The target is ubiquitin-conjugating enzyme E2 W.

Target sequence: MCHLFQQGEKFELEFNFGPNYPLESPQVIFVGNNVPIHPHIYSNGHICLDVLYNHWSPVQTVASICLSLQSMLSSCTKKEPPPDNATYVKTARANPKHTAWAFHDDTV

Starting nanobody, numbered sequentially along the chain: QVQLVESGGGLVQPGGSLRLSCVASGFTVRFAAMNWFRQAPGKEREFVAGVYSLGGGTYYADSVKGRFTVSRDDAKNTVYLQMNSLKPEDTGVYYCKRPLPSEAGALWGQGTQVTVSS

Structure prediction before any mutation:
Amino acid sequence: MCHLFQQGEKFELEFNFGPNYPLESPQVIFVGNNVPIHPHIYSNGHICLDVLYNHWSPVQTVASICLSLQSMLSSCTKKEPPPDNATYVKTARANPKHTAWAFHDDTV
Amino acid sequence: QVQLVESGGGLVQPGGSLRLSCVASGFTVRFAAMNWFRQAPGKEREFVAGVYSLGGGTYYADSVKGRFTVSRDDAKNTVYLQMNSLKPEDTGVYYCKRPLPSEAGALWGQGTQVTVSS
């Protein structure tokens, strides 16, 4: 469990590590009753950030992930969800690692 | 209010260069993967180049490797496509894209025309 802070609000971040960690990324989601409203964070707590999925590196740590997410929260200029939030949340699997993230083209 | 605006297209002779810009608003480019696509008349959109978030790597379609370079300026919330050694085959409308899990929800710019002709 990791806590992030923004403008006097406290957000809870849950890490679930699988048997192949650190070769595979942990599941990282915002949990609890206070999920951030952010253009890179879905209302179900799933995080649209490629380093957590297709661009994962085994050198990433809990500390480095938390720092990146804190920087992302601090960079927000508007509190809005991603444009596809309603569609995404309606059909999303519980584990965001199962989402077909289209951050890159596998053919290159 | 979330939008991508491309610019920098134009008419250029074969072998010439152009630099395209894609200015984003409503989200932060630093924390997003960003792609360039292009569409020639009568053809489907095709992937050109992409860049990962947080200073990650870049990747290119085979047809543009060695000639095109994608980059970003996080302070300006802008993505660039430097196109060198342009060929007539590079002619088309170039689009900036923020990929999202739902393709229907993916954010596209309006496009900028690139014409490579003598």

All structures and effects here are computed rather than measured, with each effect coming from a comparison of predicted interfaces.

The first step is G26A/P101M. Binder G26, in CDR1, grazes target P39, while P101 in CDR3 rests against target Y88, T99 and W101. The predicted effect is positive, and the pair becomes the baseline. A26 makes only light contacts, but M101 reaches target Y42, C48 and Y53, keeps Y88 and W101, and forms a backbone hydrogen bond to Y42. Methionine probably contributes most, since it offers a flexible hydrophobic chain and the backbone NH that proline lacks, though neither edit is tested alone.

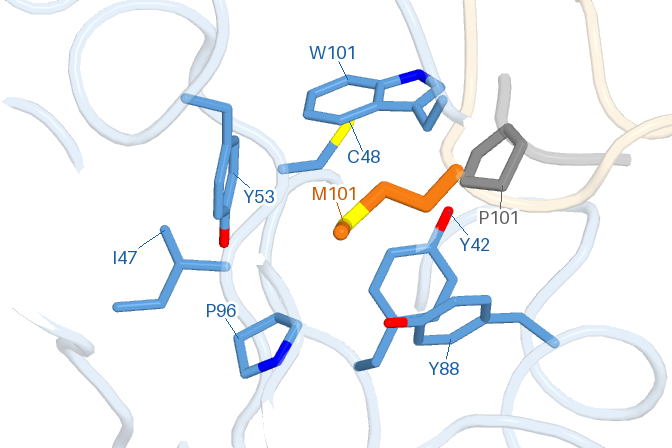
P101M near target Y42, C48, Y53 and Y88, with the old side chain gray, the new one orange and target residues blue. Only one of the repeated predictions is pictured each time, with dashes for its possible hydrogen bonds; only those that persist from model to model count as bonds in the text.

Next comes G56D/L100G. G56 in CDR2 makes a backbone hydrogen bond to target H55, and L100 in CDR3 lies against target P83 and D84. The variant underperforms badly in silico, and the model cannot place it reliably. Removing leucine's packing surface could be responsible, as could restricting a flexible glycine position.

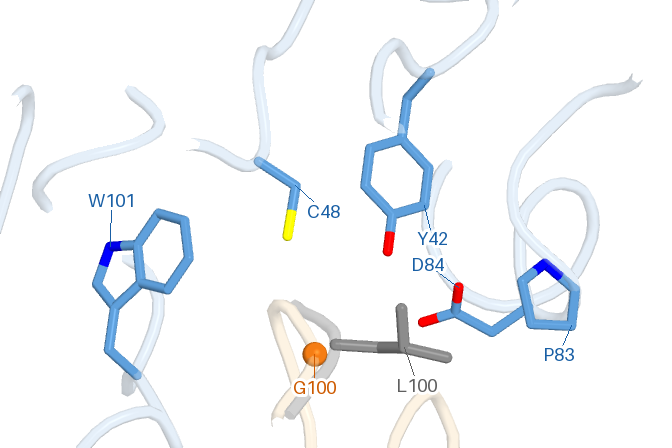
L100G with target C48, P83 and D84.

L54A/Y59L changes CDR2, where L54 contacts target L49 and V51, and Y59 sits against target H104 and hydrogen bonds to the F103 backbone. Here the predicted effect is negative. A54 has no consistent partner, and L59 only brushes H104. Alanine is probably too short to cover the hydrophobic pair, and leucine cannot make tyrosine's side-chain hydrogen bond.

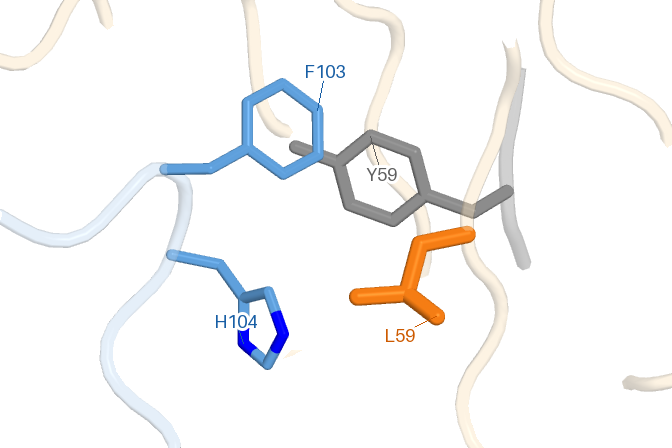
Y59L beside target F103 and H104.

Step four is F31Y/M101P. In CDR1, F31 touches target S71 and M72 and has a backbone hydrogen bond to H40, while binder M101 sits among target Y42, C48, Y53, Y88 and W101. The pair falls far below the baseline in silico. Y31 keeps its neighbours and adds a hydrogen bond to the S71 backbone. P101 gives up C48, Y53 and the backbone bond to Y42, which makes proline the likelier culprit.

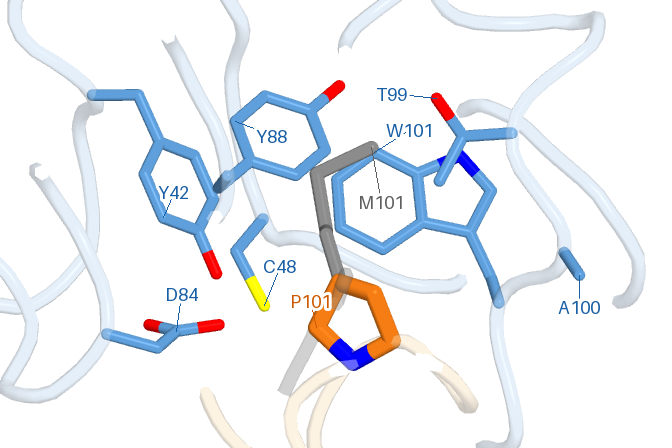
M101P among target Y42, C48, Y88 and W101.

Y59H/G105K replaces the tyrosine beside target F103 and H104, along with a CDR3 glycine that skims target D84. The predicted effect is strongly negative, and no trustworthy binding mode emerges. Lysine might seem a good partner for an aspartate, but the loop may need glycine's small size or flexibility. Without a dependable structure, that remains a guess.

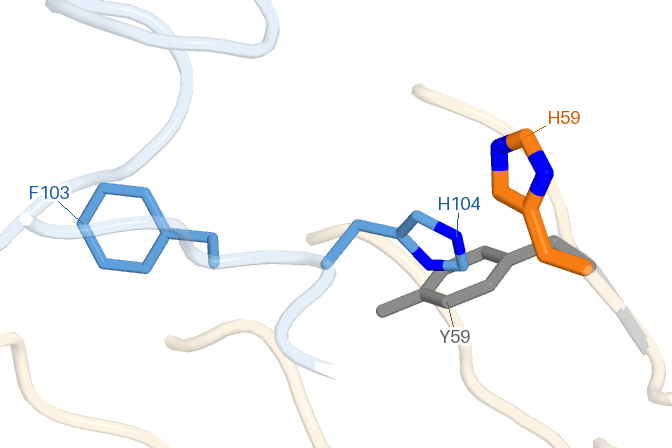
Y59H near target F103 and H104, with the variant laid onto the earlier design's pose.

With Y52Q/Y59K, both CDR2 tyrosines change. Y52 lies against target H55 and H104, and Y59 still contacts target F103 and H104. This variant outperforms the baseline in silico and replaces it. Q52 hydrogen bonds to H55, while K59 rests on target T107, and binder G56 loses its bond to H55. Flexible polar side chains may suit this edge of the site. Position 59 evidently does not require a ring, at least alongside Q52.

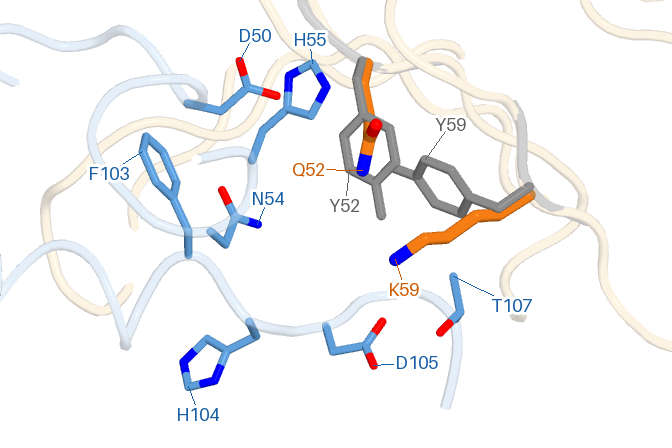
Y52Q and Y59K with target H55, F103, H104 and T107.

Step seven tries T28Y/F31L in CDR1. T28 touches and hydrogen bonds to target S75, and F31 covers target L49, S71 and M72. The result is a large predicted loss. Y28 gains contacts with target H38 and C76 and hydrogen bonds to H40, S75 and T77, but L31 no longer reaches L49 or S71. The added polar contacts may not compensate for thinner coverage of that largely hydrophobic patch.

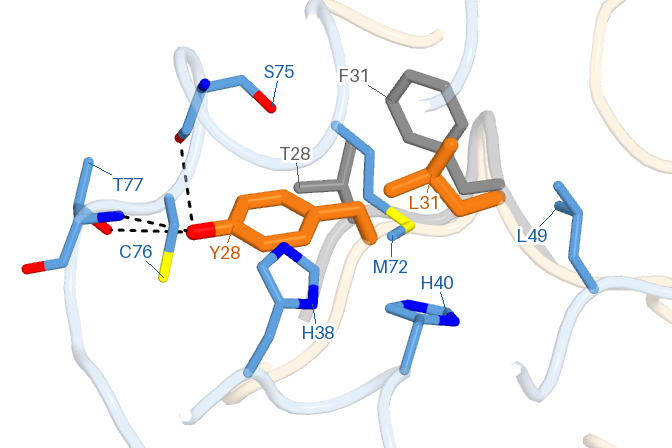
T28Y and F31L with target H40, L49, M72, S75 and T77.

In A33K/L100H, the CDR1 alanine has only a glancing contact with target D50, and the leucine sits on target P83 and D84. The design underperforms by a wide margin in silico. K33 forms a salt bridge with target D106, and H100 hydrogen bonds to target Y42 but leaves P83 and D84. Binder F27 and T28 also lose interactions with target H40 and S75, respectively, so the new bonds may come at the cost of the existing fit.

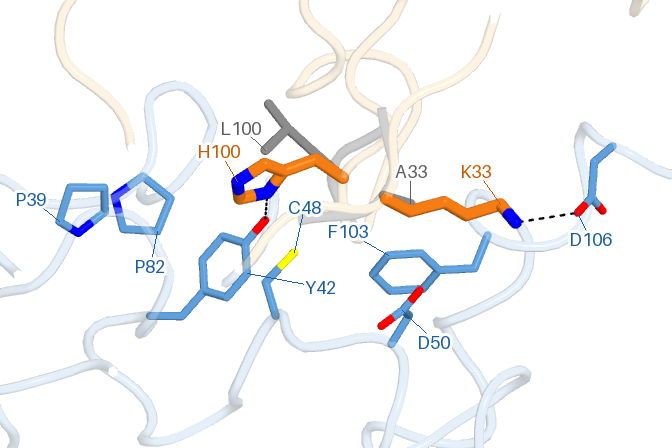
A33K and L100H with target Y42, C48, D50 and D106.

A26G/M101P restores two starting residues. A26 lightly touches target P39, T77, K78 and E80, whereas M101 is hydrogen bonded to target Y42 and surrounded mostly by aromatics. The predicted effect is sharply negative, with no reliable placement of the nanobody. Taken with step four, this suggests that methionine is an important anchor.

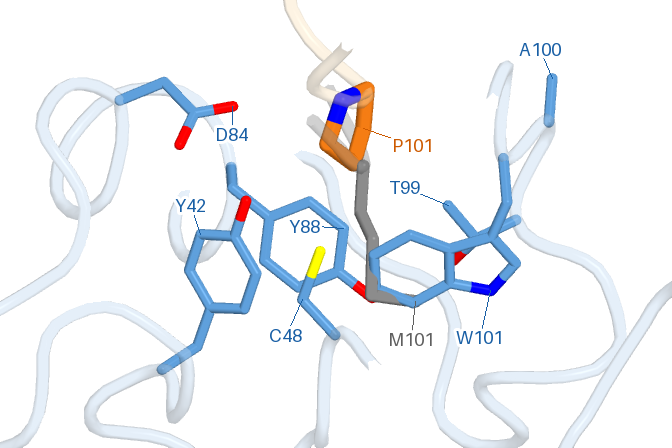
M101P with target Y42, C48 and Y88.

Step ten is L54K/S102T. L54 covers target L49 and V51, while S102 in CDR3 hydrogen bonds to target D84 through both backbone and side chain and touches Y88. The variant does much worse in silico, and the nanobody adopts a different pose. K54 finds no stable contact, and T102 keeps Y88 but loses D84. A charge is probably unwelcome on the hydrophobic pair, and threonine's extra methyl may disturb the serine's geometry.

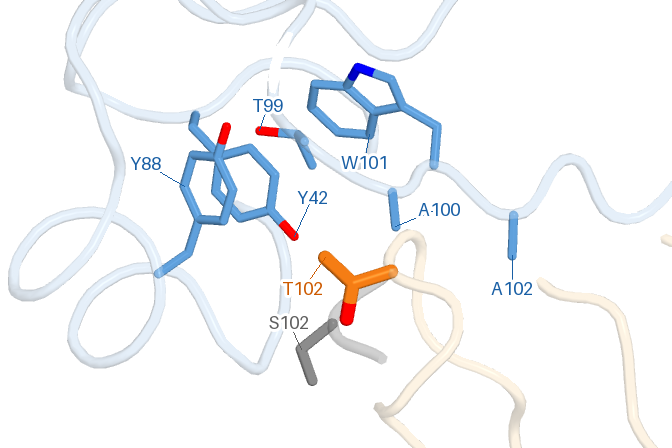
S102T near target Y42 and Y88, with the old binder laid onto the new pose.

A33N/G56R enlarges two small residues that sit just within reach of target D50 and H55, respectively. The predicted effect is heavily negative, and the model settles on no convincing complex. Light contact need not mean spare room. Both positions have now fared poorly with larger side chains, although always alongside another edit.

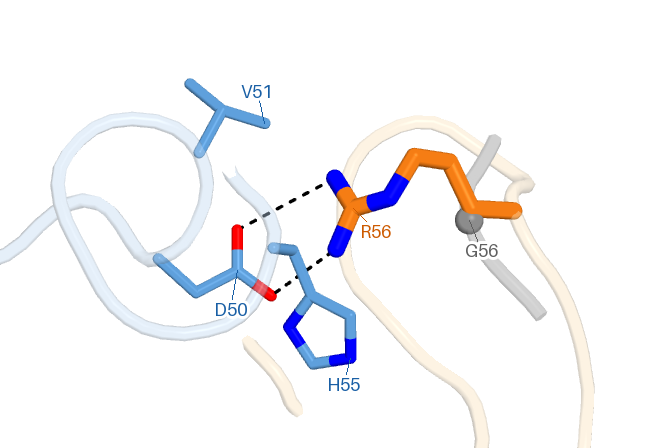
G56R near target D50, V51 and H55.

Then comes A26Y/S53D. A26 sits loosely by target P39, T77, K78 and E80, and S53 in CDR2 hydrogen bonds to target D50. The pair outperforms the baseline in silico, so both edits carry forward. Y26 lies against K78, and binder Q1 gains a hydrogen bond to that lysine. D53 hydrogen bonds to target H55 and the backbone of D50 and V51. Its carboxylate is close to D50's own negative charge, but the well-placed hydrogen bonds plausibly outweigh the repulsion.

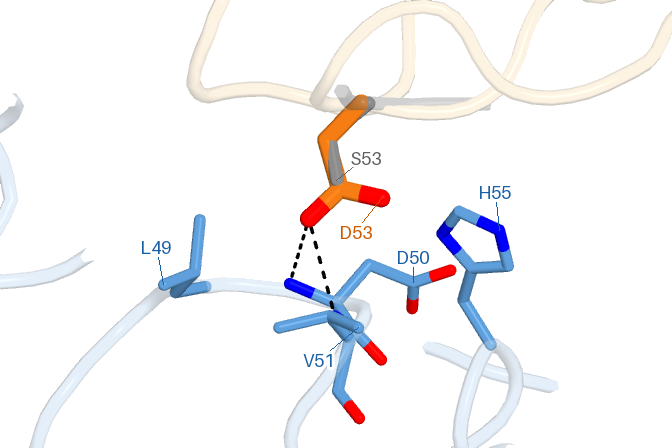
S53D with target L49, D50, V51 and H55.

F27N/T28S alters neighbouring CDR1 residues. F27 leans on target H40, and T28 hydrogen bonds to target H40 and S75 while also packing against S75. Performance in silico drops steeply, leaving no dependable pose. Both edits remove nonpolar bulk, which may support the loop's shape as well as its contacts.

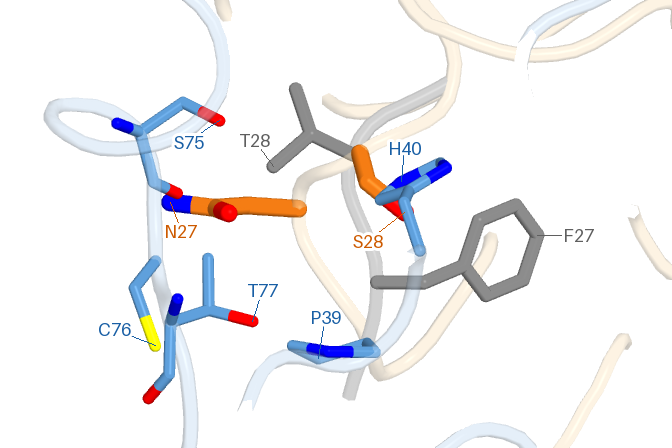
F27N and T28S near target H40 and S75, with the variant laid onto the earlier design's pose.

Step fourteen is F31G/L54M. F31 spans target H40, L49, S71, M72 and S75, and L54 meets target L49 and V51. The predicted effect is again strongly negative, and the binding mode is uncertain. Deleting the whole phenyl ring is the more obvious explanation, but the milder methionine swap cannot be cleared.

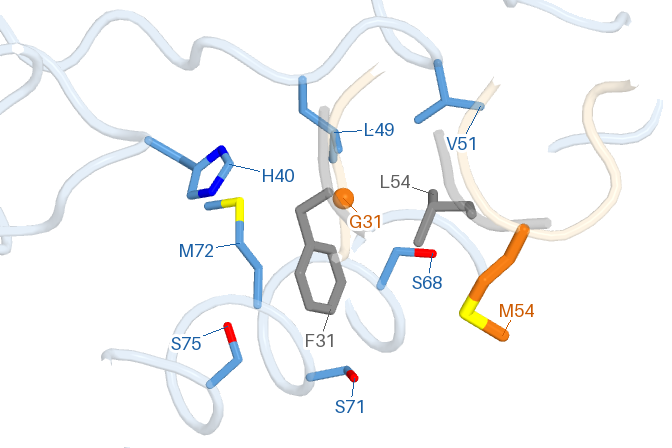
F31G and L54M near target L49, V51, S71 and M72, with the variant laid onto the earlier design's pose.

A32Q/L100V pairs a CDR1 alanine that just reaches target H40 with the leucine on target P83 and D84. This design underperforms the baseline substantially in silico. Q32 presses against H40, while binder T28 and F31 both lose their backbone hydrogen bonds to it. V100 touches target C48 and D84 but misses P83. Glutamine may push CDR1 out of position, and valine may be too short.

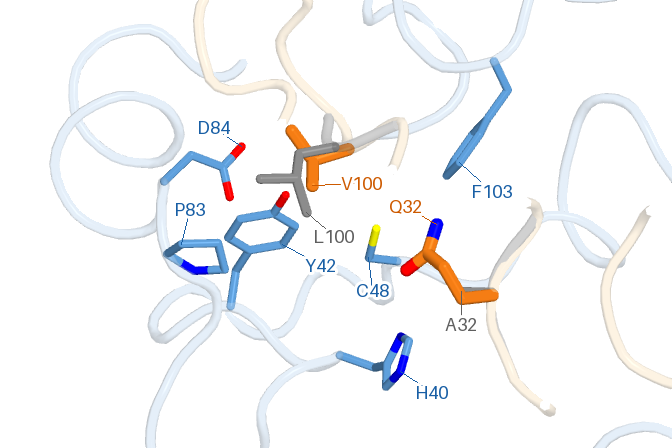
A32Q and L100V with target H40, C48, P83 and D84.

Step sixteen is D53A/R98K. D53 is hydrogen bonded to target D50, V51 and H55, and R98 in CDR3 to target H40 and the P39 backbone. The predicted effect is negative. A53 retains only a backbone bond to D50, and K98 merely grazes target P39, H40 and C48. Removing the like charge brings no net benefit in this pair, and lysine apparently cannot reproduce the bonds of arginine's broader guanidinium group.

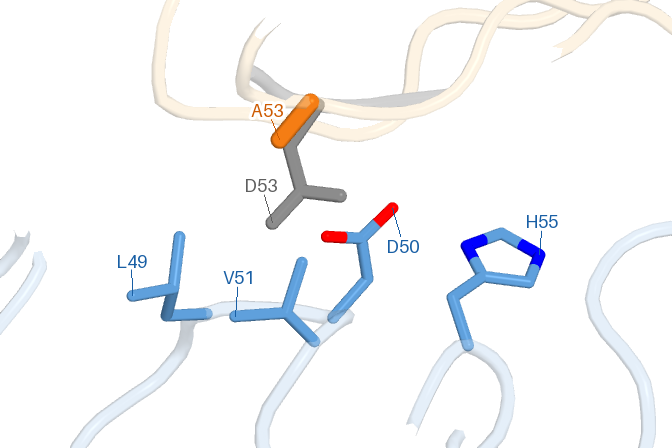
D53A with target L49, D50, V51 and H55.

The best design is therefore the one from step twelve, carrying G26Y/Y52Q/S53D/Y59K/P101M relative to the start. It far outperforms the starting nanobody in silico, and its interface is predicted with confidence.

Final sequence: QVQLVESGGGLVQPGGSLRLSCVASYFTVRFAAMNWFRQAPGKEREFVAGVQDLGGGTKYADSVKGRFTVSRDDAKNTVYLQMNSLKPEDTGVYYCKRPLMSEAGALWGQGTQVTVSS

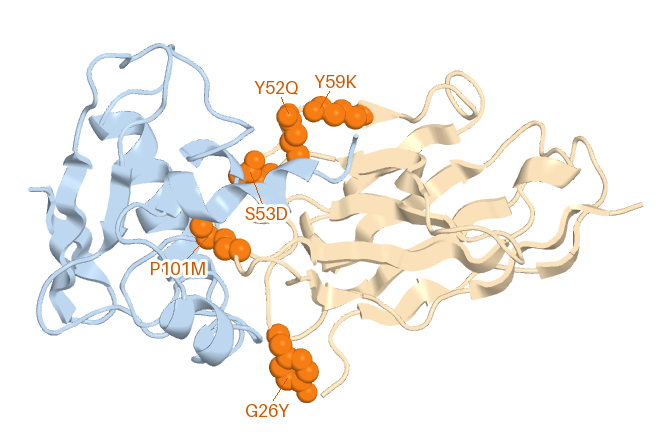
The whole final complex, with the target pale blue, the binder pale orange and the side chains that differ from the start as orange spheres.

For this target, the predictions favor well-fitted hydrophobic anchors bordered by hydrogen bonds, with the caveat that every edit was tested in a pair. The main anchors appear to be binder F31 across target H40, L49, S71 and M72, L54 on target L49 and V51, L100 on target P83 and D84, and M101 among target Y42, C48, Y53 and Y88. Binder F27 and T28 help seat CDR1 against target H40 and S75.

Around them, the favored polar residues are Q52 toward target H55, D53 toward H55 and the D50 and V51 backbone, R98 toward target P39 and H40, and S102 toward target D84. At the edges, binder Y26 lies on target K78, and K59 on target T107. Target D106 meets the unedited binder residues N35, F37, F47 and K97, the last through a salt bridge.

The predictions argue against proline at binder position 101, shrinking the anchors, placing a charge at 54, and enlarging the small residues at 32, 33, 56 and 105. A new hydrogen bond or salt bridge is not enough to improve predicted binding when existing packing is lost along the way.